Antibody mutations at the interface with a lactoylglutathione lyase-like protein

The target, a putative enzyme related to lactoylglutathione lyase from Alphaproteobacteria: MKFAYTRLVTEDVPKLAAFYEKLLATPSTGNDDYVEFRPGGAILALASRKACEFMHGGDWVAGSNQSAILEFQVDDVDRERDRIDTLVTNWLQQPKDMPWGNRSMLFCDPDGNMINFFRPSAANS

The starting antibody Fv: VH: QVQLQESGPGLVKPSETLSLTCTVSGFSVSKSRWHWVRQAPGKGLEWLGVINGKGIPFYNTPFTSRLTISVDTSKNQFSLKLSSVTAADTAVYYCARLDDGYLPHWGQGTLVTVSS VL: EIVLTQSPDFQSVTPKEKVTITCRASQSSDFPLHWYQQKPDQSPKLLIKHDSELASGIPSRFSGSGSGTDFTLTINSLEAEDAATYYCQQDNYISTTFGQGTKLEIK

The predicted pose of the binder on its target:
């Protein structure tokens, strides 16, 4: 069994893809209804409600995730904070040293999906 | 056995609308995904678009402004309309059924010529 | 968009020989690759599905292999009836793409 990828459902794939292209510093692959990103080889996919209905049937709701956090390990949390300063508007936690040794920051994408950029303690090299 | 057959006019005037119908037998049009693919004389296969059994379509990017695909479950058919045609739209047009990412069933193809 | 590039575009081949056709995807994906044969004035015919699985009724001289970006169709002992154009194809759930085709002719 392999955890292959996570798919986010969105009302506006081009808009959300533009956010993740800047956030991840990598172009997306796809079209206006379905795109993929491969940060470090893992797959993050963005799909319109239309694409999800086409693929699986049923009704889909965009922007309703409140129980999942997308976790990205970065080389330097403070440098990333400076880089994304004008990109991110919804901050949940500024860069902070956590009790377990990570440096971490928490924010939302334009749809309210929670994102954590973190760096493990310096023993991680 | 699943069979697909294209039908429609073989000659269309420039600037007019090309209209084709694919008649499906041996399978319900409502239970699969259906593709249109064309092939200009001496050229390769070009994917045009897809429609599912509930009538939701996706189109190849160059055709999004000119192409309409629709499904008629009562006649067990799906259809293609391509507006504002030019000589570049002269091709053999195929309908096909998608199964698990591949196309096991194709129509025989119908030549449509765009000419004055 | 993933672009499928086949090689060669054309090959003149001798019966009984082994023939290899390649298909290269512009980006790696988990999407399976499929192969079709098309003879003059005929519809395409499915040969190989899911990279390496023979379609029903296809002779065992045909085989497929590869993963990621590089895929191969092999005809192990070419027969005269194998003179045709061959296409690779992938589907990404909402769209399909074809390679440009490889034409085989008998010497």
């Amino acid at each position: 069994m392999k955890f292959a990828y996570t798919r986010l459902v969105t009302e506006d794939v081009p808009k959300l893809a533009a956010f993740y292209e800047k956030l991840l510093a990598t172009p997306s692959t796809g079209n206006d209804d379905y795109v993929e990103f491969r940060p470090g080889g893992a797959i993050l996919a963005l799909a319109s409600r239309k694409a999800c209905e086409f693929m699986h049937g049923g009704d889909w709701v965009a922007g309703s995730n409140q129980s999942a956090i997308l976790e990205f390990q970065v080389d330097d949390v403070d440098r990333e904070r400076d880089r994304i300063d004008t990109l991110v508007t919804n901050w949940l936690q500024q860069p902070k040293d956590m009790p377990w040794g990570n440096r971490s920051m928490l924010f939302c994408d334009p749809d309210g999906n929670m994102i954590n950029f973190f760096r493990p303690s310096a023993a991680n090299s | 056995q699943v069979q697909l057959q294209e039908s429609g006019p073989g000659l269309v005037k420039p600037s007019e609308t090309l209209s084709l119908t694919c008649t499906v037998s041996g399978f319900s049009v409502s239970k699969s995904r259906w593709h249109w693919v064309r092939q200009a004389p001496g050229k390769g296969l070009e994917w045009l678009g897809v429609i599912n059994g509930k009538g939701i379509p996706f189109y190849n990017t160059p055709f999004t402004s000119r192409l309409t695909i629709s499904v008629d479950t009562s006649k067990n058919q799906f259809s293609l309309k391509l507006s504002s045609v030019t000589a570049a739209d002269t091709a053999v047009y195929y309908c096909a059924r998608l199964d698990d990412g591949y196309l096991p069933h194709w129509g025989q193809g119908t030549l449509v010529t765009v000419s004055s | 968009e993933i672009v499928l590039t086949q090689s060669p575009d054309f090959q003149s081949v001798t019966p009984k020989e082994k023939v290899t056709i390649t298909c290269r995807a512009s980006q790696s994906s988990d999407f399976p690759l499929h192969w079709y044969q098309q003879k003059p004035d005929q519809s395409p015919k499915l040969l190989i599905k899911h990279d390496s699985e023979l379609a029903s009724g296809i002779p065992s001289r045909f085989s497929g292999s590869g993963s990621g970006t590089d895929f191969t169709l092999t005809i192990n002992s070419l027969e005269a009836e194998d003179a045709a154009t061959y296409y690779c194809q992938q589907d990404n759930y909402i769209s399909t793409t074809f390679g440009q085709g490889t034409k085989l002719e008998i010497k």

The site had two parts. At a target helix, heavy Arg33, Val50, Asn52, Ile56 and Phe58 gathered around target Phe54, together with light Ile94. On the neighbouring strands and loops, light Gln27, Ser28 and Tyr93 hydrogen-bonded to target Thr29, Arg38 and Tyr5, respectively.

Binder residues are marked heavy or light and numbered sequentially along each chain. Every step started from the template, meaning the best design up to that point. All structures and outcomes were computed predictions, not measurements.

1. Heavy I56Q with heavy P57Q likely disfavored complex formation by a wide margin. In CDR-H2, heavy Ile56 had rested against target Lys50, Glu53 and Phe54, while the backbone of heavy Pro57 hydrogen-bonded to that lysine. The variant could not be placed reliably. A polar glutamine may have been a poor cover for the helix, but the two mutations were not separated.

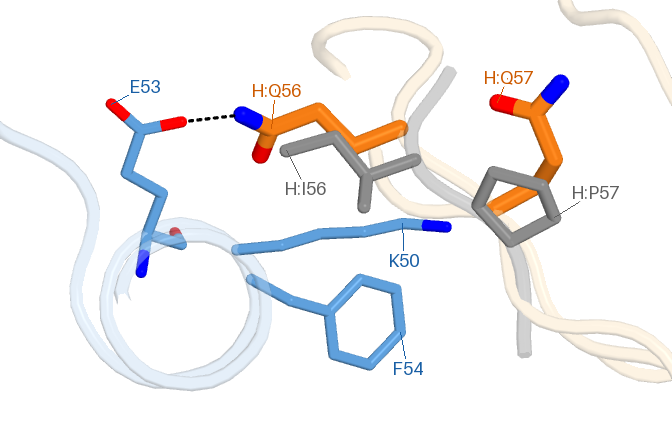
Heavy I56Q and P57Q, with old side chains in gray, new ones in orange, and target Lys50, Glu53 and Phe54 in blue. Here and below, any dashes link polar atoms that lie close in one sampled model; the text counts only contacts that most of the models share.

2. Predicted affinity for heavy L103F with light I94T showed no real departure from the template, which was kept. Heavy position 103 made no lasting contact either way. Light Ile94 had touched target Asp33, Tyr34, Ala51, Phe54 and Met55; threonine kept only the alanine and hydrogen-bonded to target Asn31. Light Asn92 also bonded there and light Phe31 met target Tyr34, perhaps offsetting the lost packing.

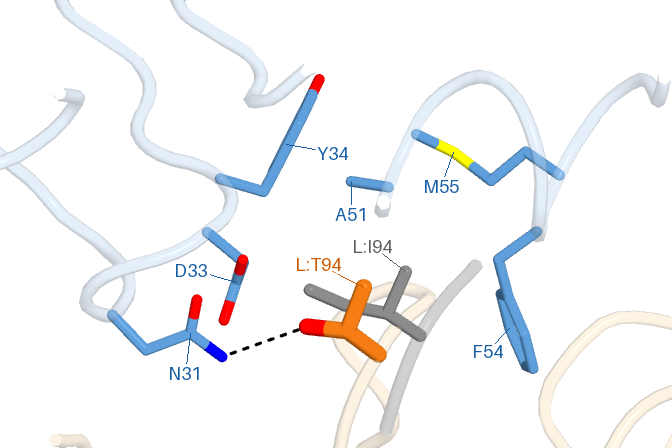
Light I94T with target Asn31, Asp33, Tyr34, Ala51, Phe54 and Met55.

3. With heavy F58L and light S29K, modelled binding was weaker than in the template. The ring of heavy Phe58 had lain against target Asp33, Lys50, Ala51 and Phe54, whereas light Ser29 only grazed target Arg38. No dependable structure emerged, so losing the ring and putting lysine near arginine both remained possible causes.

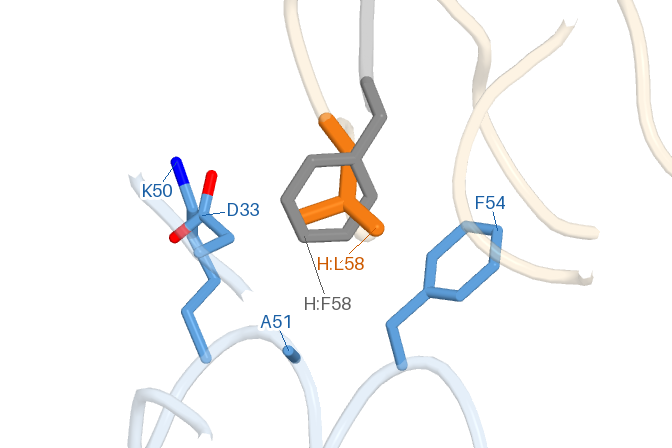
Heavy F58L with target Asp33, Lys50, Ala51 and Phe54.

4. Heavy P57S with light N92G likely favored complex formation, and both entered the template. Heavy Ser57 kept the backbone hydrogen bond to target Lys50, and light position 92, in CDR-L3, had no stable contact before or after. The contacts did not explain the gain, although both mutations would allow their loops more freedom.

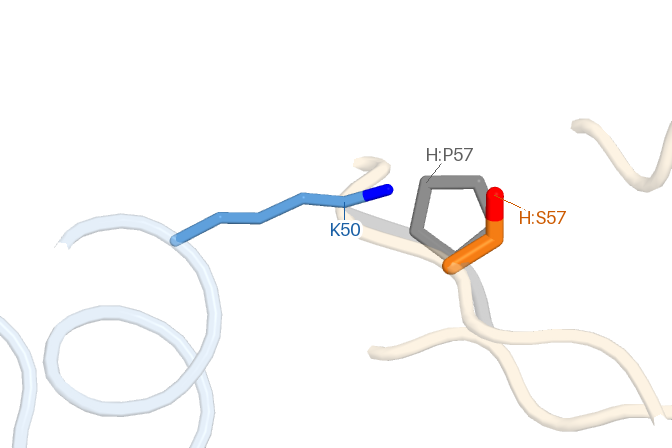
Heavy P57S beside target Lys50.

5. Predicted affinity for heavy N52V with light Y93F declined steeply from the template. Heavy Asn52 had leaned on target Phe54, and light Tyr93 on target Met55. Each mutation removed a polar group, and valine added a branch close to the CDR-H2 backbone. The resulting complex was too uncertain to show which change mattered.

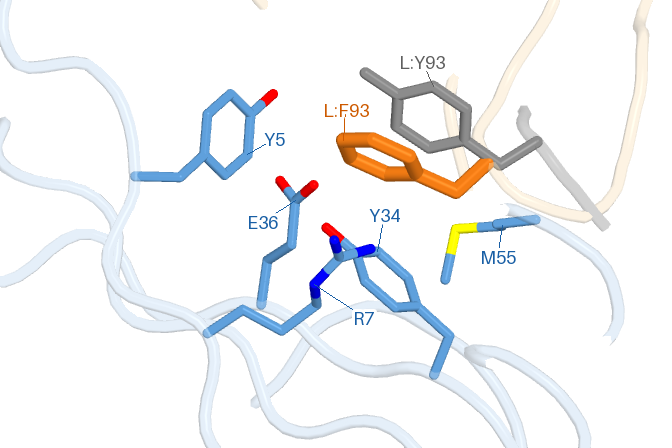
Light Y93F with target Tyr5, Arg7, Tyr34, Glu36 and Met55.

6. With heavy S57I and heavy F58I, binding was expected to be far weaker than in the template. Heavy Ser57 had held target Lys50 through its backbone, next to the aromatic packing of heavy Phe58. Two adjacent branched side chains might have distorted the loop while replacing the flat ring poorly, but there was no trustworthy pose to check this against.

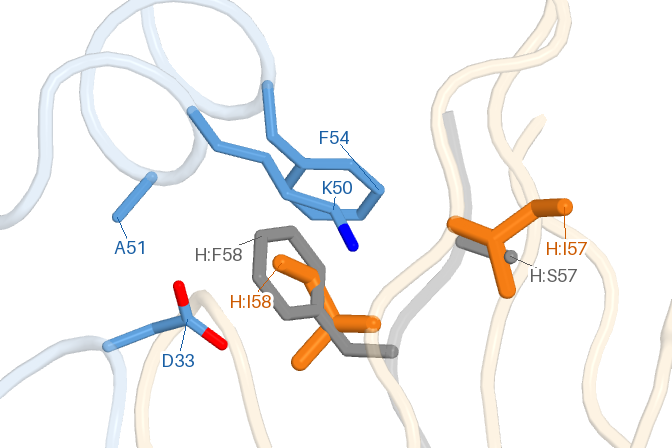
Heavy S57I and F58I with target Asp33, Lys50, Ala51 and Phe54.

7. Heavy R33Y with light F31K likely favored complex formation, and both were carried forward. In CDR-H1, tyrosine reproduced arginine's packing on target Phe54 and its hydrogen bonds to the backbone of target Phe54 and Met55. Heavy Asn52 gained a bond to the same stretch. In CDR-L1, where phenylalanine had lacked a steady partner, light Lys31 hydrogen-bonded to target Tyr5 and formed a salt bridge with target Glu36. That pairing plausibly helped despite the nearby positive charge of target Arg38, though neither mutation was tested alone.

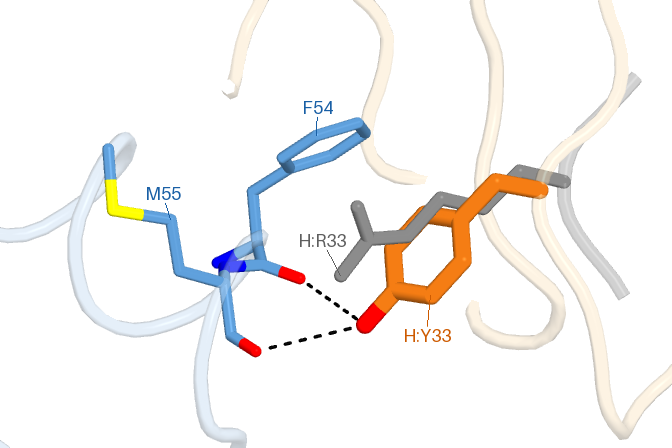
Heavy R33Y with target Phe54 and Met55.

8. Computed affinity for heavy F58W with light D30F fell far below that of the template. Tryptophan kept the old ring's partners and added a hydrogen bond to target Asp33, while light position 30 traded target Ile43 for target Arg38. However, light Ile94 came away from target Tyr34 and Ala51, and light Gln27 lost its bond to target Thr29. The added bulk may have displaced the light chain.

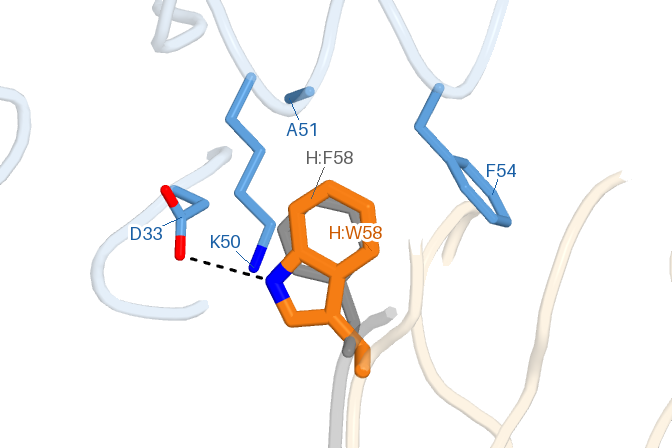
Heavy F58W with target Asp33, Lys50, Ala51 and Phe54.

9. With heavy I56Y and heavy S57W, predicted binding was much weaker than in the template. Heavy Tyr56 still touched target Glu53 and Phe54 but no longer target Lys50. Heavy Trp57 kept the backbone bond, and its large ring found no partner. Isoleucine may have fitted the lysine's hydrocarbon stem better, or the two aromatics may have crowded the loop.

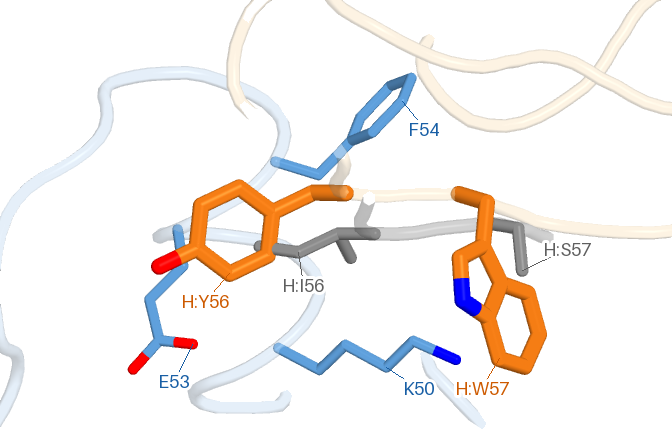
Heavy I56Y and S57W with target Lys50, Glu53 and Phe54.

10. Heavy Y33E with heavy F58Y likely disfavored complex formation. Heavy Glu33 stayed against target Phe54 but lost both hydrogen bonds to the target backbone, perhaps because a carboxylate, unlike arginine or tyrosine, cannot donate to carbonyls. Heavy Tyr58 kept its packing and bonded to the backbone of target Ala51, while light Tyr93 stopped packing against target Tyr5. The glutamate was the more obvious suspect, without the tyrosine being cleared.

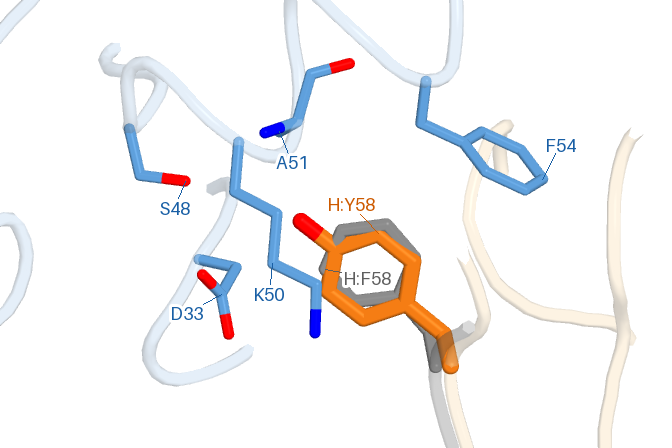
Heavy F58Y with target Asp33, Ser48, Lys50, Ala51 and Phe54.

11. Predicted affinity for light Q27L with light Y93F was about level with the template, and neither was adopted. Leucine still touched target Thr29, and phenylalanine still touched target Tyr5, Tyr34 and Met55, but each gave up a hydrogen bond. Those bonds thus seemed dispensable while the packing held. This also cast suspicion on heavy N52V in step 5, although the template had since changed.

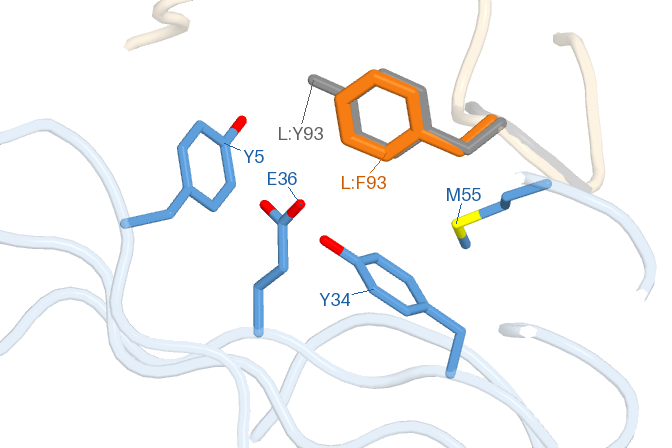
Light Y93F with target Tyr5, Tyr34, Glu36 and Met55.

12. With light Q27S and light G92F, modelled binding was stronger, and this variant became the template. Glycine had only brushed target Tyr34, whereas light Phe92 covered target Thr29, Tyr34 and Glu36. Light Ser27 retained the hydrogen bond to target Thr29, and light Glu1, in the framework, paired backbone to backbone with target Gly30. These gains on the strands apparently outweighed the loss of one bond from heavy Tyr33 and some packing by light Tyr93.

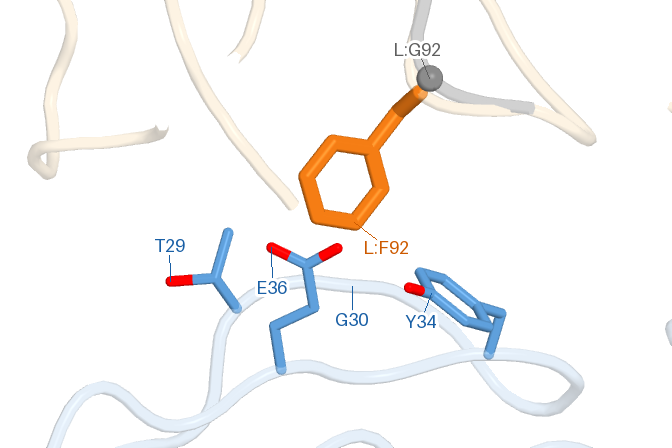
Light G92F with target Thr29, Gly30, Tyr34 and Glu36.

13. Light K31Y with light I94V likely disfavored complex formation. Replacing the lysine removed the salt bridge to target Glu36 and the hydrogen bond to target Tyr5, leaving only glancing contacts. The shorter valine no longer reached target Asp33 or Tyr34. Light Tyr93 switched its hydrogen bond from target Tyr5 to Arg7. Lost charge pairing, lost packing or both could have accounted for the decline.

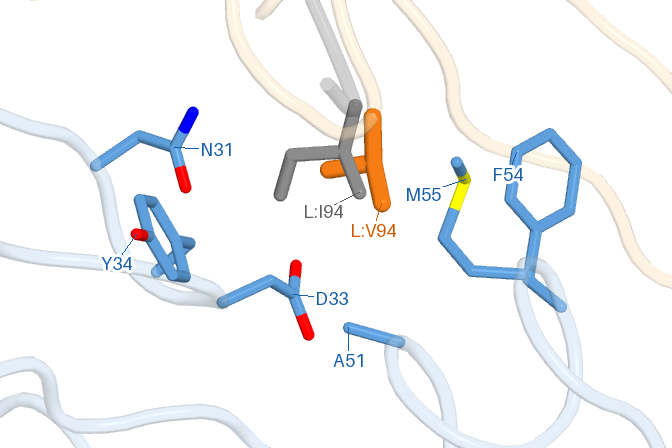
Light I94V with target Asn31, Asp33, Tyr34, Ala51, Phe54 and Met55.

14. Computed affinity for heavy I56H with light Y93I dropped sharply from the template. Histidine, like tyrosine at this heavy position, kept target Glu53 and Phe54 but missed target Lys50. Light Ile93 touched target Tyr34 and Met55 without bonding to target Tyr5. Since that bond had seemed expendable in step 11, the missing ring or the poorer fit on the helix offered a likelier explanation.

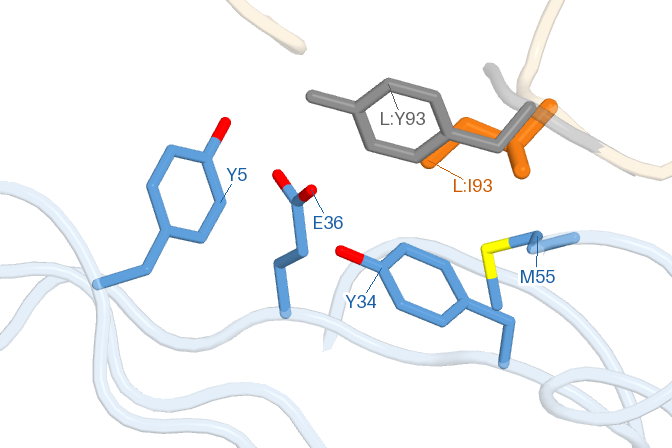
Light Y93I with target Tyr5, Tyr34, Glu36 and Met55.

15. With heavy F58S and light D30Y, expected binding was far weaker than in the template. Serine reduced the ring's broad packing to a faint touch on target Lys50, which heavy Ile56 also let go. Light Asp30, though near the like-charged target Glu36, had by now formed a salt bridge with target Arg38 and a hydrogen bond to target Tyr5; tyrosine merely lay against the arginine. Both parts of the site lost contacts, and either could have been costly.

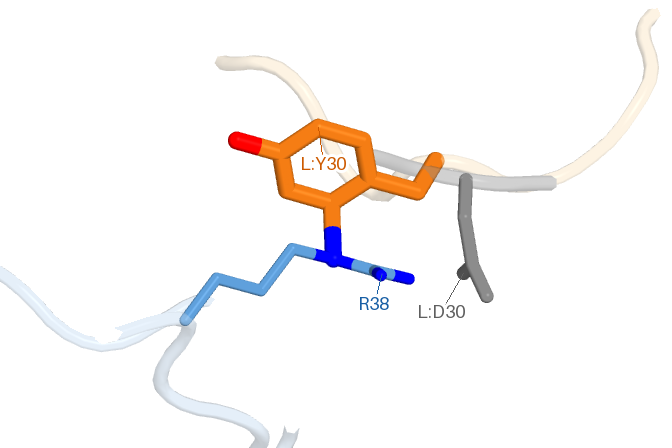
Light D30Y beside target Arg38, with the old binder overlaid on the new pose.

16. Heavy F58M with light S28N likely disfavored complex formation. Methionine reached the same target residues as phenylalanine, light position 28 remained at the fringe of target Arg38, and light Ile94 even regained target Met55. The contacts gave no clear cause, although a flexible chain may pack less well than a rigid ring.

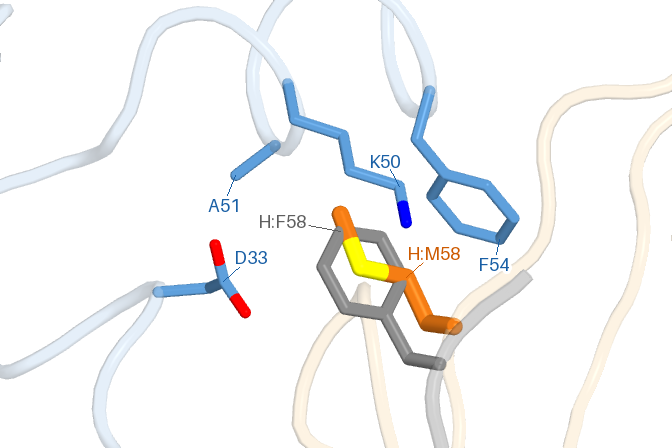
Heavy F58M with target Asp33, Lys50, Ala51 and Phe54.

17. Predicted affinity for heavy D99L with light F92M roughly matched the template, which stayed in place. Heavy position 99, in CDR-H3, had no steady partner in either form. Light Met92 only skimmed target Thr29, Tyr34 and Glu36, while heavy Tyr33 recovered its bond to the backbone of target Phe54. Either the changes balanced, or light Phe92 contributed less than its contacts suggested.

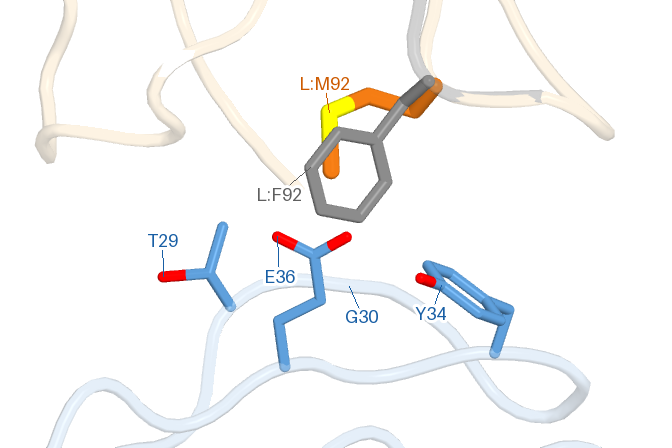
Light F92M with target Thr29, Gly30, Tyr34 and Glu36.

The best design overall came from step 12 and carried heavy R33Y and P57S with light Q27S, F31K and N92F. Its predicted binding was far better than that of the start, and its interface was modelled with moderate confidence.

Its sequence: VH: QVQLQESGPGLVKPSETLSLTCTVSGFSVSKSYWHWVRQAPGKGLEWLGVINGKGISFYNTPFTSRLTISVDTSKNQFSLKLSSVTAADTAVYYCARLDDGYLPHWGQGTLVTVSS VL: EIVLTQSPDFQSVTPKEKVTITCRASSSSDKPLHWYQQKPDQSPKLLIKHDSELASGIPSRFSGSGSGTDFTLTINSLEAEDAATYYCQQDFYISTTFGQGTKLEIK

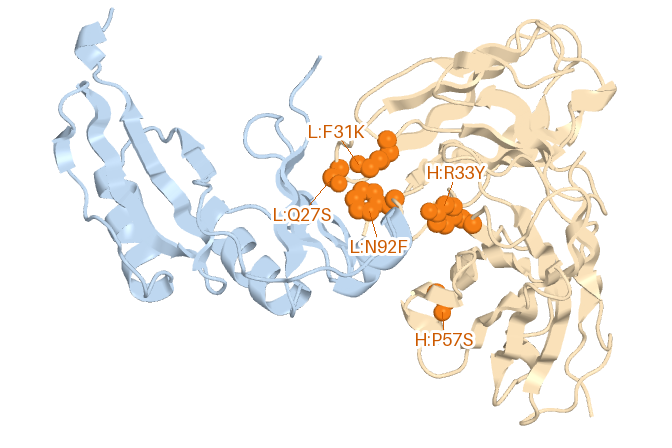
The whole final complex, with the target in pale blue, the binder in pale orange, and side chains that differ from the start as orange spheres.

At the target helix, the predictions favored close packing around target Phe54. Phenylalanine was preferred at heavy 58 and isoleucine at heavy 56: every variant replacing either fared worse, though always alongside a second mutation. Heavy 33 suited a hydrogen-bond donor such as tyrosine, supported by heavy Val50 and Asn52. Heavy 57 worked through its backbone, so a small serine sufficed.

On the strands and loops, the predictions favored complementary charges, with light Lys31 facing target Glu36 and light Asp30 facing target Arg38. They also favored an aromatic ring at light 93, with its hydroxyl optional, and isoleucine at light 94, where threonine was tolerated early on. Light Ser27 with Phe92 did well, and methionine appeared acceptable at light 92. The changes to avoid, each judged as part of a pair, were reshaping heavy 56 or 58, placing valine at heavy 52 or an acid at heavy 33, and exchanging the charges at light 30 and 31 for aromatic rings.